User: How does an antibody grip a surface where greasy side chains lie among charged ones? This largely helical site on ribonuclease VapC, from Pseudomonadota, mixes leucines, alanines and a tryptophan with aspartates and arginines, which are costly to bury without polar partners.

The target is: MTFVPDASIAAAWVLPDEDAPLADSALDRLGAETAKVPNVFWHELRNLLLTAQRRGRIDQRHADASIARLRLLPIMCPGETDDLQVMSLARSHQLTAYDASYLALAIREGCALVSLDRRLTGSAAAEGVPAFS

The starting Fv is: VH: DVKLVESGGGLVKPGGSLKLSCAASGFTFSKEWMSWVRQTPEKRLEWVAIIRRDGSNPYYSDSVKGRFTISRDNAKNTLYLQMSSLKSEDTAMYYCTRESRGKLFFYHIEYWGQGTSVTVSS VL: DIQMTQSPASLSASVGETVTITCRASGNIYGFVAWYQQKQGKSPQLLVYNGLKLADGVPSRFSGSGSGTQYSLKINSLQPEDFGSYYCQHSNFMIMTFGGGTKLEIK

In silico complex, binder last:
């Protein structure tokens, strides 16, 4: 089985001052399953780590280790999402294009979207995306 | 001061059961991740189990998975380890430990209890 | 999982000497190693975390160093209270792994 985590889940995996039971459950699933992400996931991850480093929440060693560890996990990028679908979802649910990319991927792949963002998870439910359990 | 006091150890025959307890004081127990770590007679340290602050998603070493259950009662500031199907390899000093507040990849143990001894022999 | 190989298993030294204990990780751990001291009949206690930071109350004669897969604990000017056992440790997610330990004895 597979799922789509967003950047909020990855932040909870790697940042020392963030704690989320949902993120831990998602990480446990990666021991036996794959995750799928839009290409923007890795861009967002690199940016959140650099921002956290510049603000003194983590050091460079932590940032580099987090990227290296995440790259060893079965997180796959299955290719471009449909631009028209992304734009339609963003308008319909008042999402950023980044968030709509996660939603579009979850719809296309028929799998759960995992996020700490209530607007994004609510949008996923409205689109009939499977619940993460 | 942080204080972790284990109890419930003893002598037990193979296949038997024990329940260990750890009474915690000197900190906000419900905000901390807790674990059990054991020290064998050969003085090796082995991680046993870890539990989140809310008691969710316990995780176990392969050597004890399916036989041991970690749990906590945040109202009583108490950590538990239910041990079943005990083997001679489970003979050790069992320590209750408080983990750092660091994230998933980079834990260390801030505080260790005094330990409780478990001996599994015929 | 990352394995931690610690050496030496035992070490004899005199008060005032400088000793070094090493720990090798089976993969890059980016300096995220902790070191513990266990005195005879006592529980382990944290000495060093994140490879470099001394825990509160630890004398400055203790220091951690290393990078990649190779890490060391150095004790300058050994004192009588420093004799005991030392362990390195790394964690990955929920899993903790320990080195085999080093027993430091008075010569």
């Amino acid at each position: 089985m597979t799922f789509v985590p967003d950047a909020s889940i990855a932040a909870a995996w790697v940042l020392p001052d963030e704690d989320a039971p949902l993120a831990d459950s998602a990480l446990d699933r990666l021991g036996a399953e794959t995750a799928k992400v839009p290409n923007v996931f890795w861009h967002e991850l690199r940016n959140l780590l650099l921002t956290a480093q510049r603000r003194g929440r983590i050091d460079q060693r932590h940032a580099d280790a987090s990227i290296a560890r995440l790259r060893l996990l079965p997180i796959m990028c299955p290719g471009e999402t449909d631009d028209l679908q992304v734009m339609s979802l963003a308008r319909s649910h008042q999402l950023t294009a980044y968030d709509a990319s996660y939603l579009a991927l979850a719809i296309r792949e028929g799998c759960a979207l995992v996020s700490l963002d209530r607007r994004l998870t609510g949008s996923a439910a409205a689109e009939g995306v499977p619940a993460f359990s | 001061d942080v204080k972790l006091v284990e109890s419930g150890g003893g002598l037990v025959k193979p296949g038997g059961s024990l329940k260990l307890s750890c009474a915690a004081s000197g900190f906000t127990f419900s905000k901390e991740w807790m674990s059990w770590v054991r020290q064998t007679p050969e003085k090796r340290l082995e991680w046993v189990a870890i539990i989140r602050r809310d008691g969710s998603n316990p995780y176990y070493s392969d050597s004890v998975k399916g036989r041991f259950t970690i749990s906590r009662d945040n109202a009583k500031n108490t950590l538990y380890l239910q041990m079943s199907s005990l083997k001679s390899e489970d003979t050790a000093m069992y320590y209750c430990t408080r983990e750092s507040r660091g994230k998933l990849f980079f834990y260390h143990i801030e505080y260790w209890g005094q330990g409780t001894s478990v001996t599994v022999s015929s | 999982d990352i394995q931690m190989t610690q050496s030496p298993a035992s070490l004899s030294a005199s008060v005032g000497e400088t000793v070094t204990i090493t720990c090798r990780a089976s993969g890059n751990i980016y300096g995220f190693v902790a070191w513990y001291q266990q005195k005879q009949g006592k529980s382990p206690q944290l000495l060093v975390y994140n490879g470099l930071k001394l825990a509160d109350g630890v004398p400055s004669r203790f220091s951690g160093s290393g990078s990649g897969t190779q890490y060391s604990l150095k004790i300058n000017s050994l004192q009588p209270e420093d004799f005991g056992s030392y362990y390195c440790q790394h964690s990955n997610f929920m899993i903790m792994t320990f080195g085999g330990g080093t027993k430091l004895e008075i010569k």

Model: Every structure and outcome here is a computational prediction, and none comes from an assay. Numbering is sequential along each chain; binder residues carry VH or VL, and unprefixed residues are the target's.

At the start, VH R52 forms a salt bridge with D24, while VH R53 and VH K103 pair with D19. VH F105 lies against W13 and R69, VL F93 against L27 and L73, and VH F106, VL Y30 and VL F32 gather around A65. Each candidate is compared with the baseline, the best design so far.

User: Does VH R53Y/N57E improve binding over the baseline?

Model: No, predicted binding declines. In CDR-H2, VH R53 pairs with D19 and VH N57 hydrogen-bonds to S25, but the candidate cannot be placed reliably. Removing a positive charge and adding a negative one probably suits this acidic stretch poorly, though neither mutation can be blamed alone.

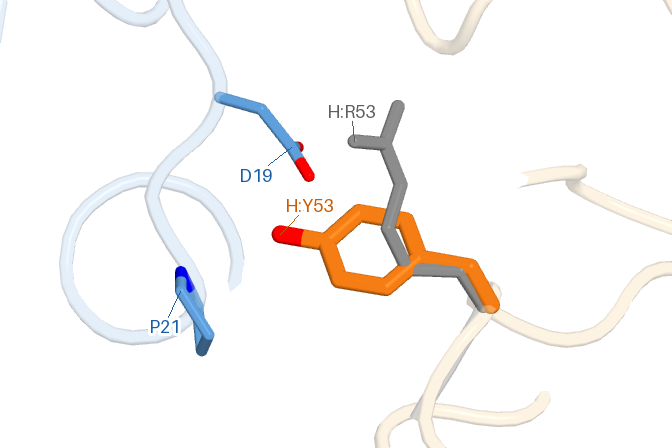
VH R53Y is laid onto the earlier pose near D19 and P21, with the old side chain gray, the new one orange and target residues blue. Here and below, any dashes link polar atoms that lie close in one sampled model; the discussion ignores those that don't recur across predictions.

User: After VL I29F, does binding go down?

Model: No, it is predicted to stay level. Either side chain at this CDR-L1 position only grazes R69. Neighboring VL Y30 gains a backbone hydrogen bond to R69 without evident benefit, and the baseline stays.

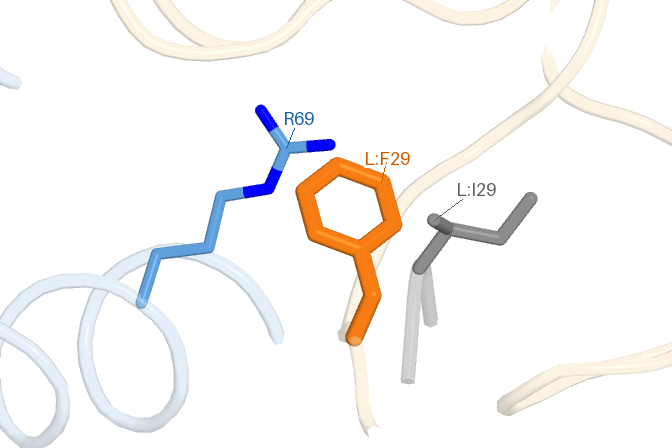
VL I29F appears beside R69, with the old binder laid onto the new pose.

User: What would you expect VL G31D to do to binding?

Model: Probably nothing, by the prediction. Aspartate rests against R61, which the CDR-L1 glycine hardly reaches. VH R53 gains a salt bridge with D24 and VL N92 packs against R69, but VL N50 loses its backbone hydrogen bond to R61. These changes may cancel, and glycine stays.

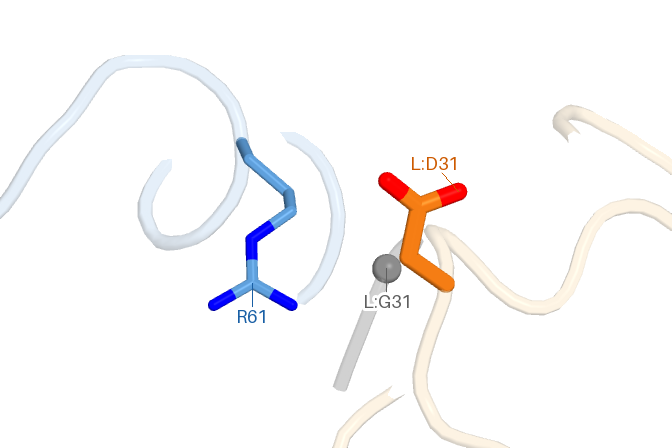
VL G31D is shown with R61.

User: Does the VL F32N candidate bind better?

Model: No, computed binding declines. The CDR-L1 phenylalanine covers R61 and A65, whereas asparagine leaves the pose uncertain. A small polar amide is probably a poor substitute for a ring against alanine and the hydrocarbon part of arginine.

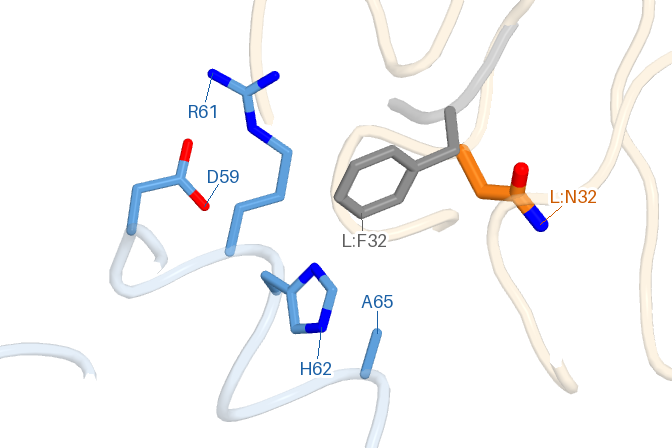
VL F32N is shown with D59, R61, H62 and A65.

User: Does binding drop with VH R101V?

Model: No, it holds level in the model. This CDR-H3 arginine only brushes P16, and valine makes no lasting contact, so there seems little to lose or gain. The baseline is unchanged.

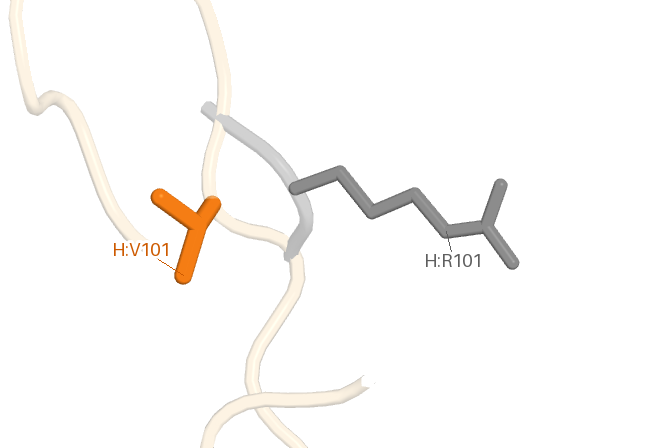
VH R101V is shown with the old binder laid onto the new pose and no target residue close enough to draw.

User: What effect should VH N57W have?

Model: Essentially none is predicted. A hydrogen bond to S25 gives way to packing against D28, apparently an even trade, so the tryptophan is not kept.

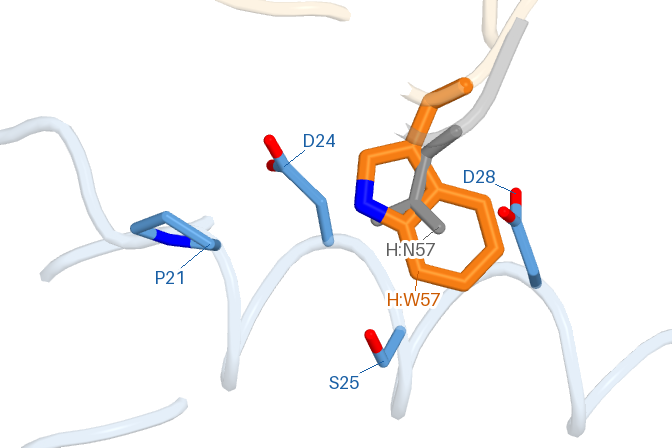
VH N57W is shown with P21, D24, S25 and D28.

User: Is binding improved by VH F106W/VL G31R?

Model: No, it is predicted to decline. In the baseline, VH F106 in CDR-H3 meets A65 and VL G31 skims R61; the candidate has no dependable pose. Tryptophan might crowd the helix, or arginine might repel R61, but the pair does not separate these possibilities.

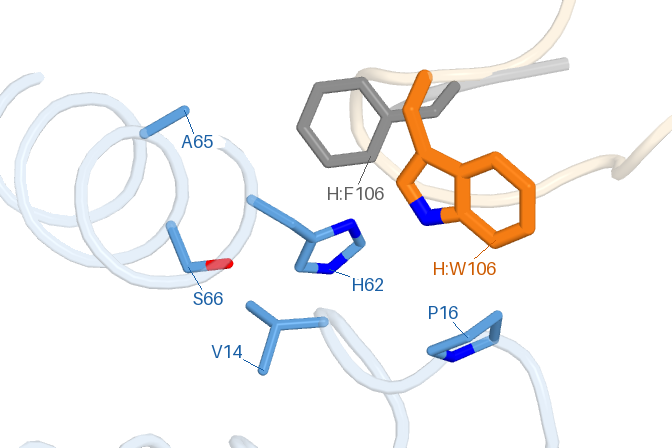
VH F106W is shown with V14, P16, H62, A65 and S66.

User: After VL F93L, does binding go down?

Model: No, predicted binding goes up instead, and this becomes the baseline. The CDR-L3 phenylalanine touches L27 and L73, while leucine keeps only L73. A smaller, still hydrophobic side chain may fit more comfortably, though the contacts alone do not explain the gain.

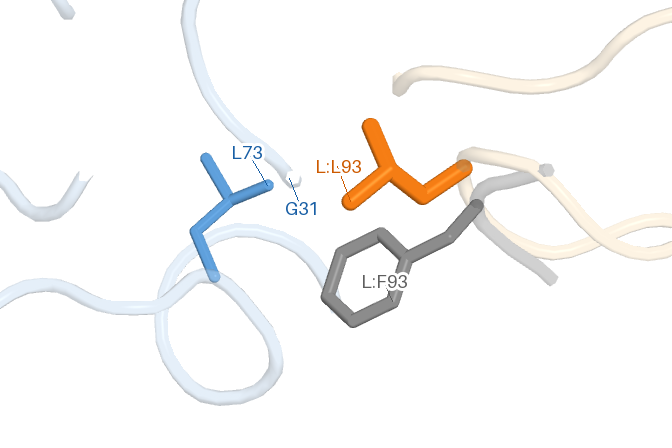
VL F93L appears with G31 and L73 of the target, with the old binder laid onto the new pose.

User: What do you expect from VL Y30K?

Model: Much weaker binding is expected. The CDR-L1 tyrosine now lies across D64, A65 and A68, and with lysine no reliable pose emerges. Although lysine could in principle pair with D64, the small alanines probably offer a surface better covered by a broad ring.

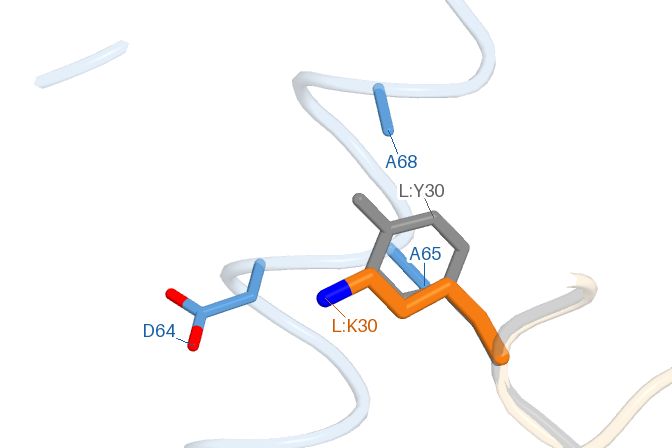
VL Y30K is laid onto the earlier pose beside D64, A65 and A68.

User: Does VH R52N improve on the baseline?

Model: No, modelled binding is on a par. In the current baseline this CDR-H2 arginine only grazes D28, and asparagine only grazes D24. One marginal contact replaces another, and arginine stays.

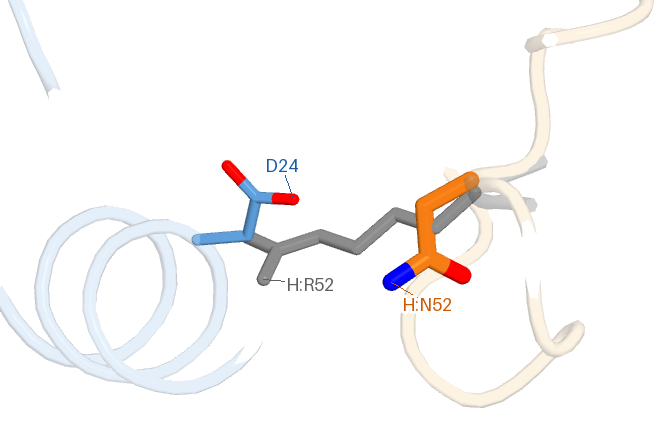
VH R52N appears near D24, with the old binder laid onto the new pose.

User: Does binding fall with VH D54S/F105V?

Model: No, it rises in the prediction, and both mutations enter the baseline. VH position 54, in CDR-H2, has no stable contact before or after. In CDR-H3, VH F105 meets W13, V14, R69 and L70, whereas valine meets V14, H62 and S66 as the pose shifts. The compact side chain may let the loop settle differently, but removing a negative charge could also matter, so neither mutation gets sole credit.

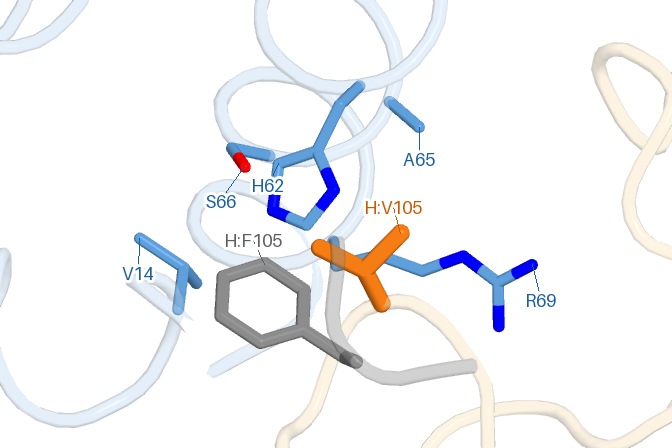
VH F105V appears with V14, H62, A65, S66 and R69, with the old binder laid onto the new pose.

User: What would VH V105Q do to binding?

Model: Probably weaken it, according to the model. Valine's packing against V14, H62 and S66 gives way to glancing contact with V14 and R69. VL Y30 gains a backbone hydrogen bond to R61, but the longer, polar glutamine seems to fill this spot less well.

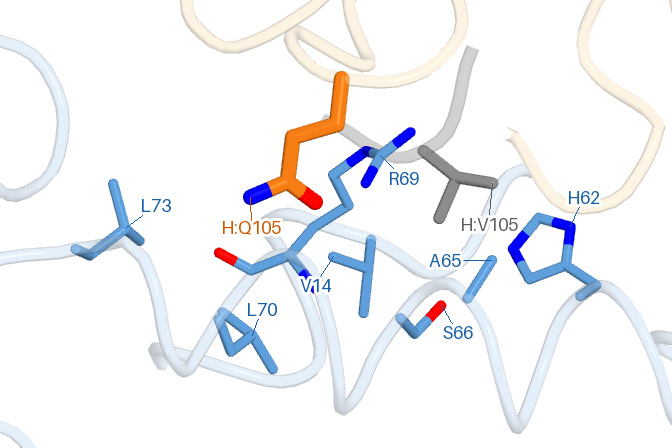
VH V105Q is shown with V14, H62, A65, S66, R69, L70 and L73.

User: Does the VH G102L candidate bind better?

Model: Yes, predicted binding improves greatly, making this the baseline. The CDR-H3 glycine has no persistent contact, while leucine rests against H62, which VH V105 also touches. It plausibly extends that packed patch, and replacing glycine may also restrain the loop.

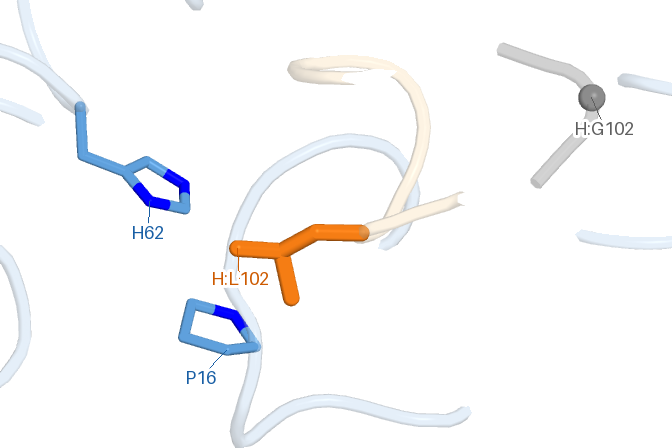
VH G102L appears with P16 and H62, with the old binder laid onto the new pose.

User: On this baseline, does VH V105Q lower binding?

Model: Yes, computed binding falls steeply. Glutamine keeps valine's V14 contact and backbone hydrogen bond to R69, adds packing against R69, and hydrogen-bonds to H62 and S66 where valine packs. However, VH L102 loses its contact with H62. The new hydrogen bonds probably fail to repay the lost packing and the cost of stripping water from an amide.

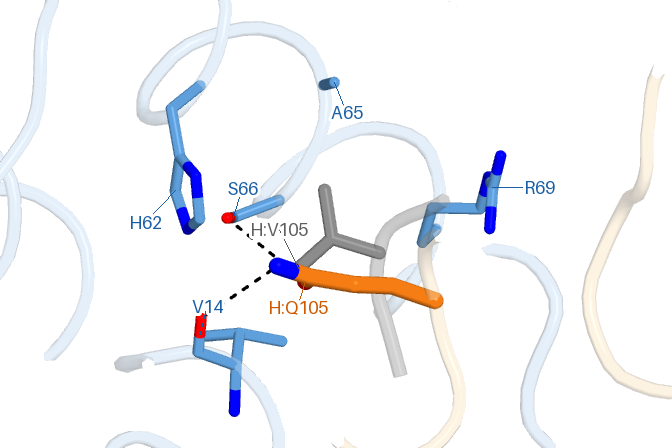
VH V105Q is shown with V14, H62, A65, S66 and R69.

User: What do you expect of VL G31L/F32M?

Model: Weaker binding is predicted. Leucine reaches R61 where glycine has no steady contact, and methionine keeps the ring's A65 contact while adding R69. VH L104 gains a backbone hydrogen bond to R69, but VL L93 comes off L73. Losing that contact or the aromatic ring may outweigh the additions; the two mutations' effects cannot be separated.

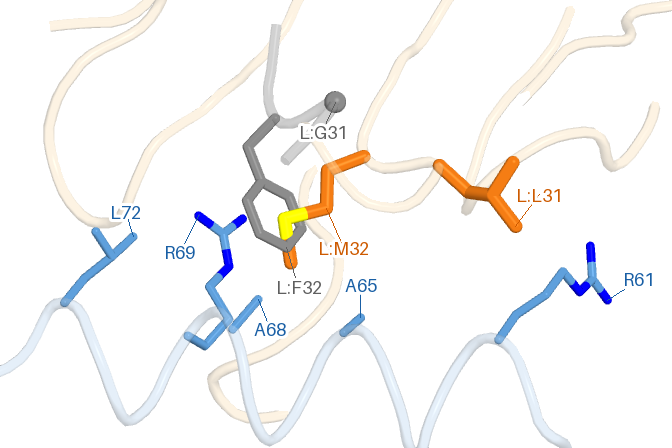
VL G31L/F32M is shown with R61, A65, A68, R69 and L72.

User: Is binding improved with VL K53T?

Model: No, it declines in the model. The CDR-L2 lysine has no regular partner on the target, whereas threonine hydrogen-bonds to R61. The contacts do not account for the decline.

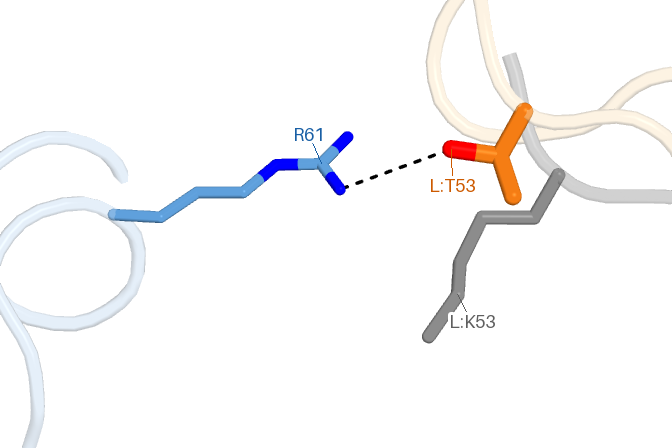
VL K53T is shown with R61.

User: After VL N92R, does binding go down?

Model: Yes, it is predicted to drop sharply. The CDR-L3 asparagine lightly touches R69 and L72, while arginine lies against L72. Placing a bulky positive group near R69 may be unfavorable, though that is an inference.

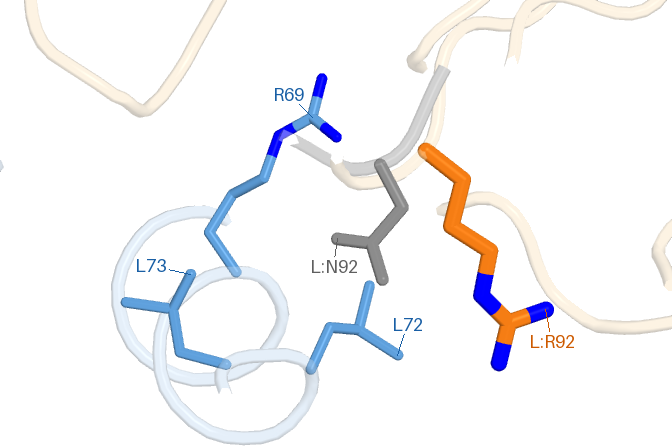
VL N92R is shown with R69, L72 and L73.

User: Which design comes out best overall?

Model: The one carrying VH D54S/G102L/F105V and VL F93L. It is predicted to bind far better than the start, and its interface is modelled with confidence.

Its sequence is: VH: DVKLVESGGGLVKPGGSLKLSCAASGFTFSKEWMSWVRQTPEKRLEWVAIIRRSGSNPYYSDSVKGRFTISRDNAKNTLYLQMSSLKSEDTAMYYCTRESRLKLVFYHIEYWGQGTSVTVSS VL: DIQMTQSPASLSASVGETVTITCRASGNIYGFVAWYQQKQGKSPQLLVYNGLKLADGVPSRFSGSGSGTQYSLKINSLQPEDFGSYYCQHSNLMIMTFGGGTKLEIK

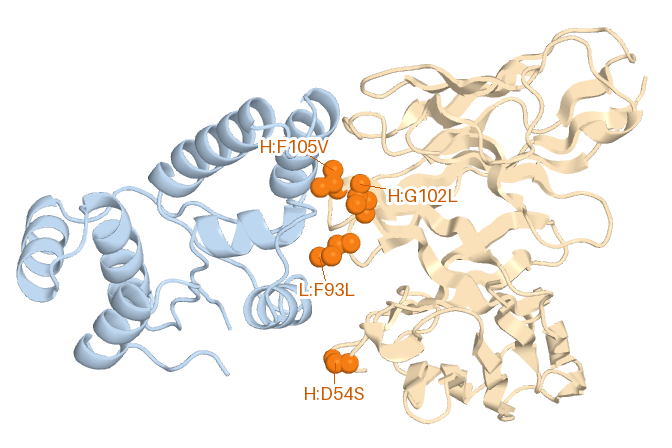
The whole final complex shows the target in pale blue and the binder in pale orange, with side chains that differ from the start as orange spheres.

User: So what does this target want from a binder?

Model: The predictions favor a CDR-H3 that packs through aliphatic side chains. VH L102 on H62 is the clearest single gain, and compact VH V105 sits against V14, H62 and S66. Between them, VH K103 runs along W13 through P16 and hydrogen-bonds to the backbone of A12 and E18. VH L104 contacts W13 and L27 and shares a backbone hydrogen bond with W13.

On the light chain, they favor aromatic rings over the helix alanines, VL Y30 on A68 and VL F32 on A65, with leucine at VL 93 against L73. Polar contacts complete the interface: the backbones of VH V105 and VL S91 hydrogen-bond to R69, and positively charged VH R53 pairs with D24. VH R52 bonds to the backbone of D28 and L30, although asparagine is tolerated there in an earlier baseline.

The predictions disfavor glutamine at VH 105, lysine or asparagine replacing the rings at VL 30 and VL 32 respectively, arginine at VL 92 and threonine at VL 53. Extra hydrogen bonds are no guarantee of better predicted binding, especially when they displace hydrophobic packing.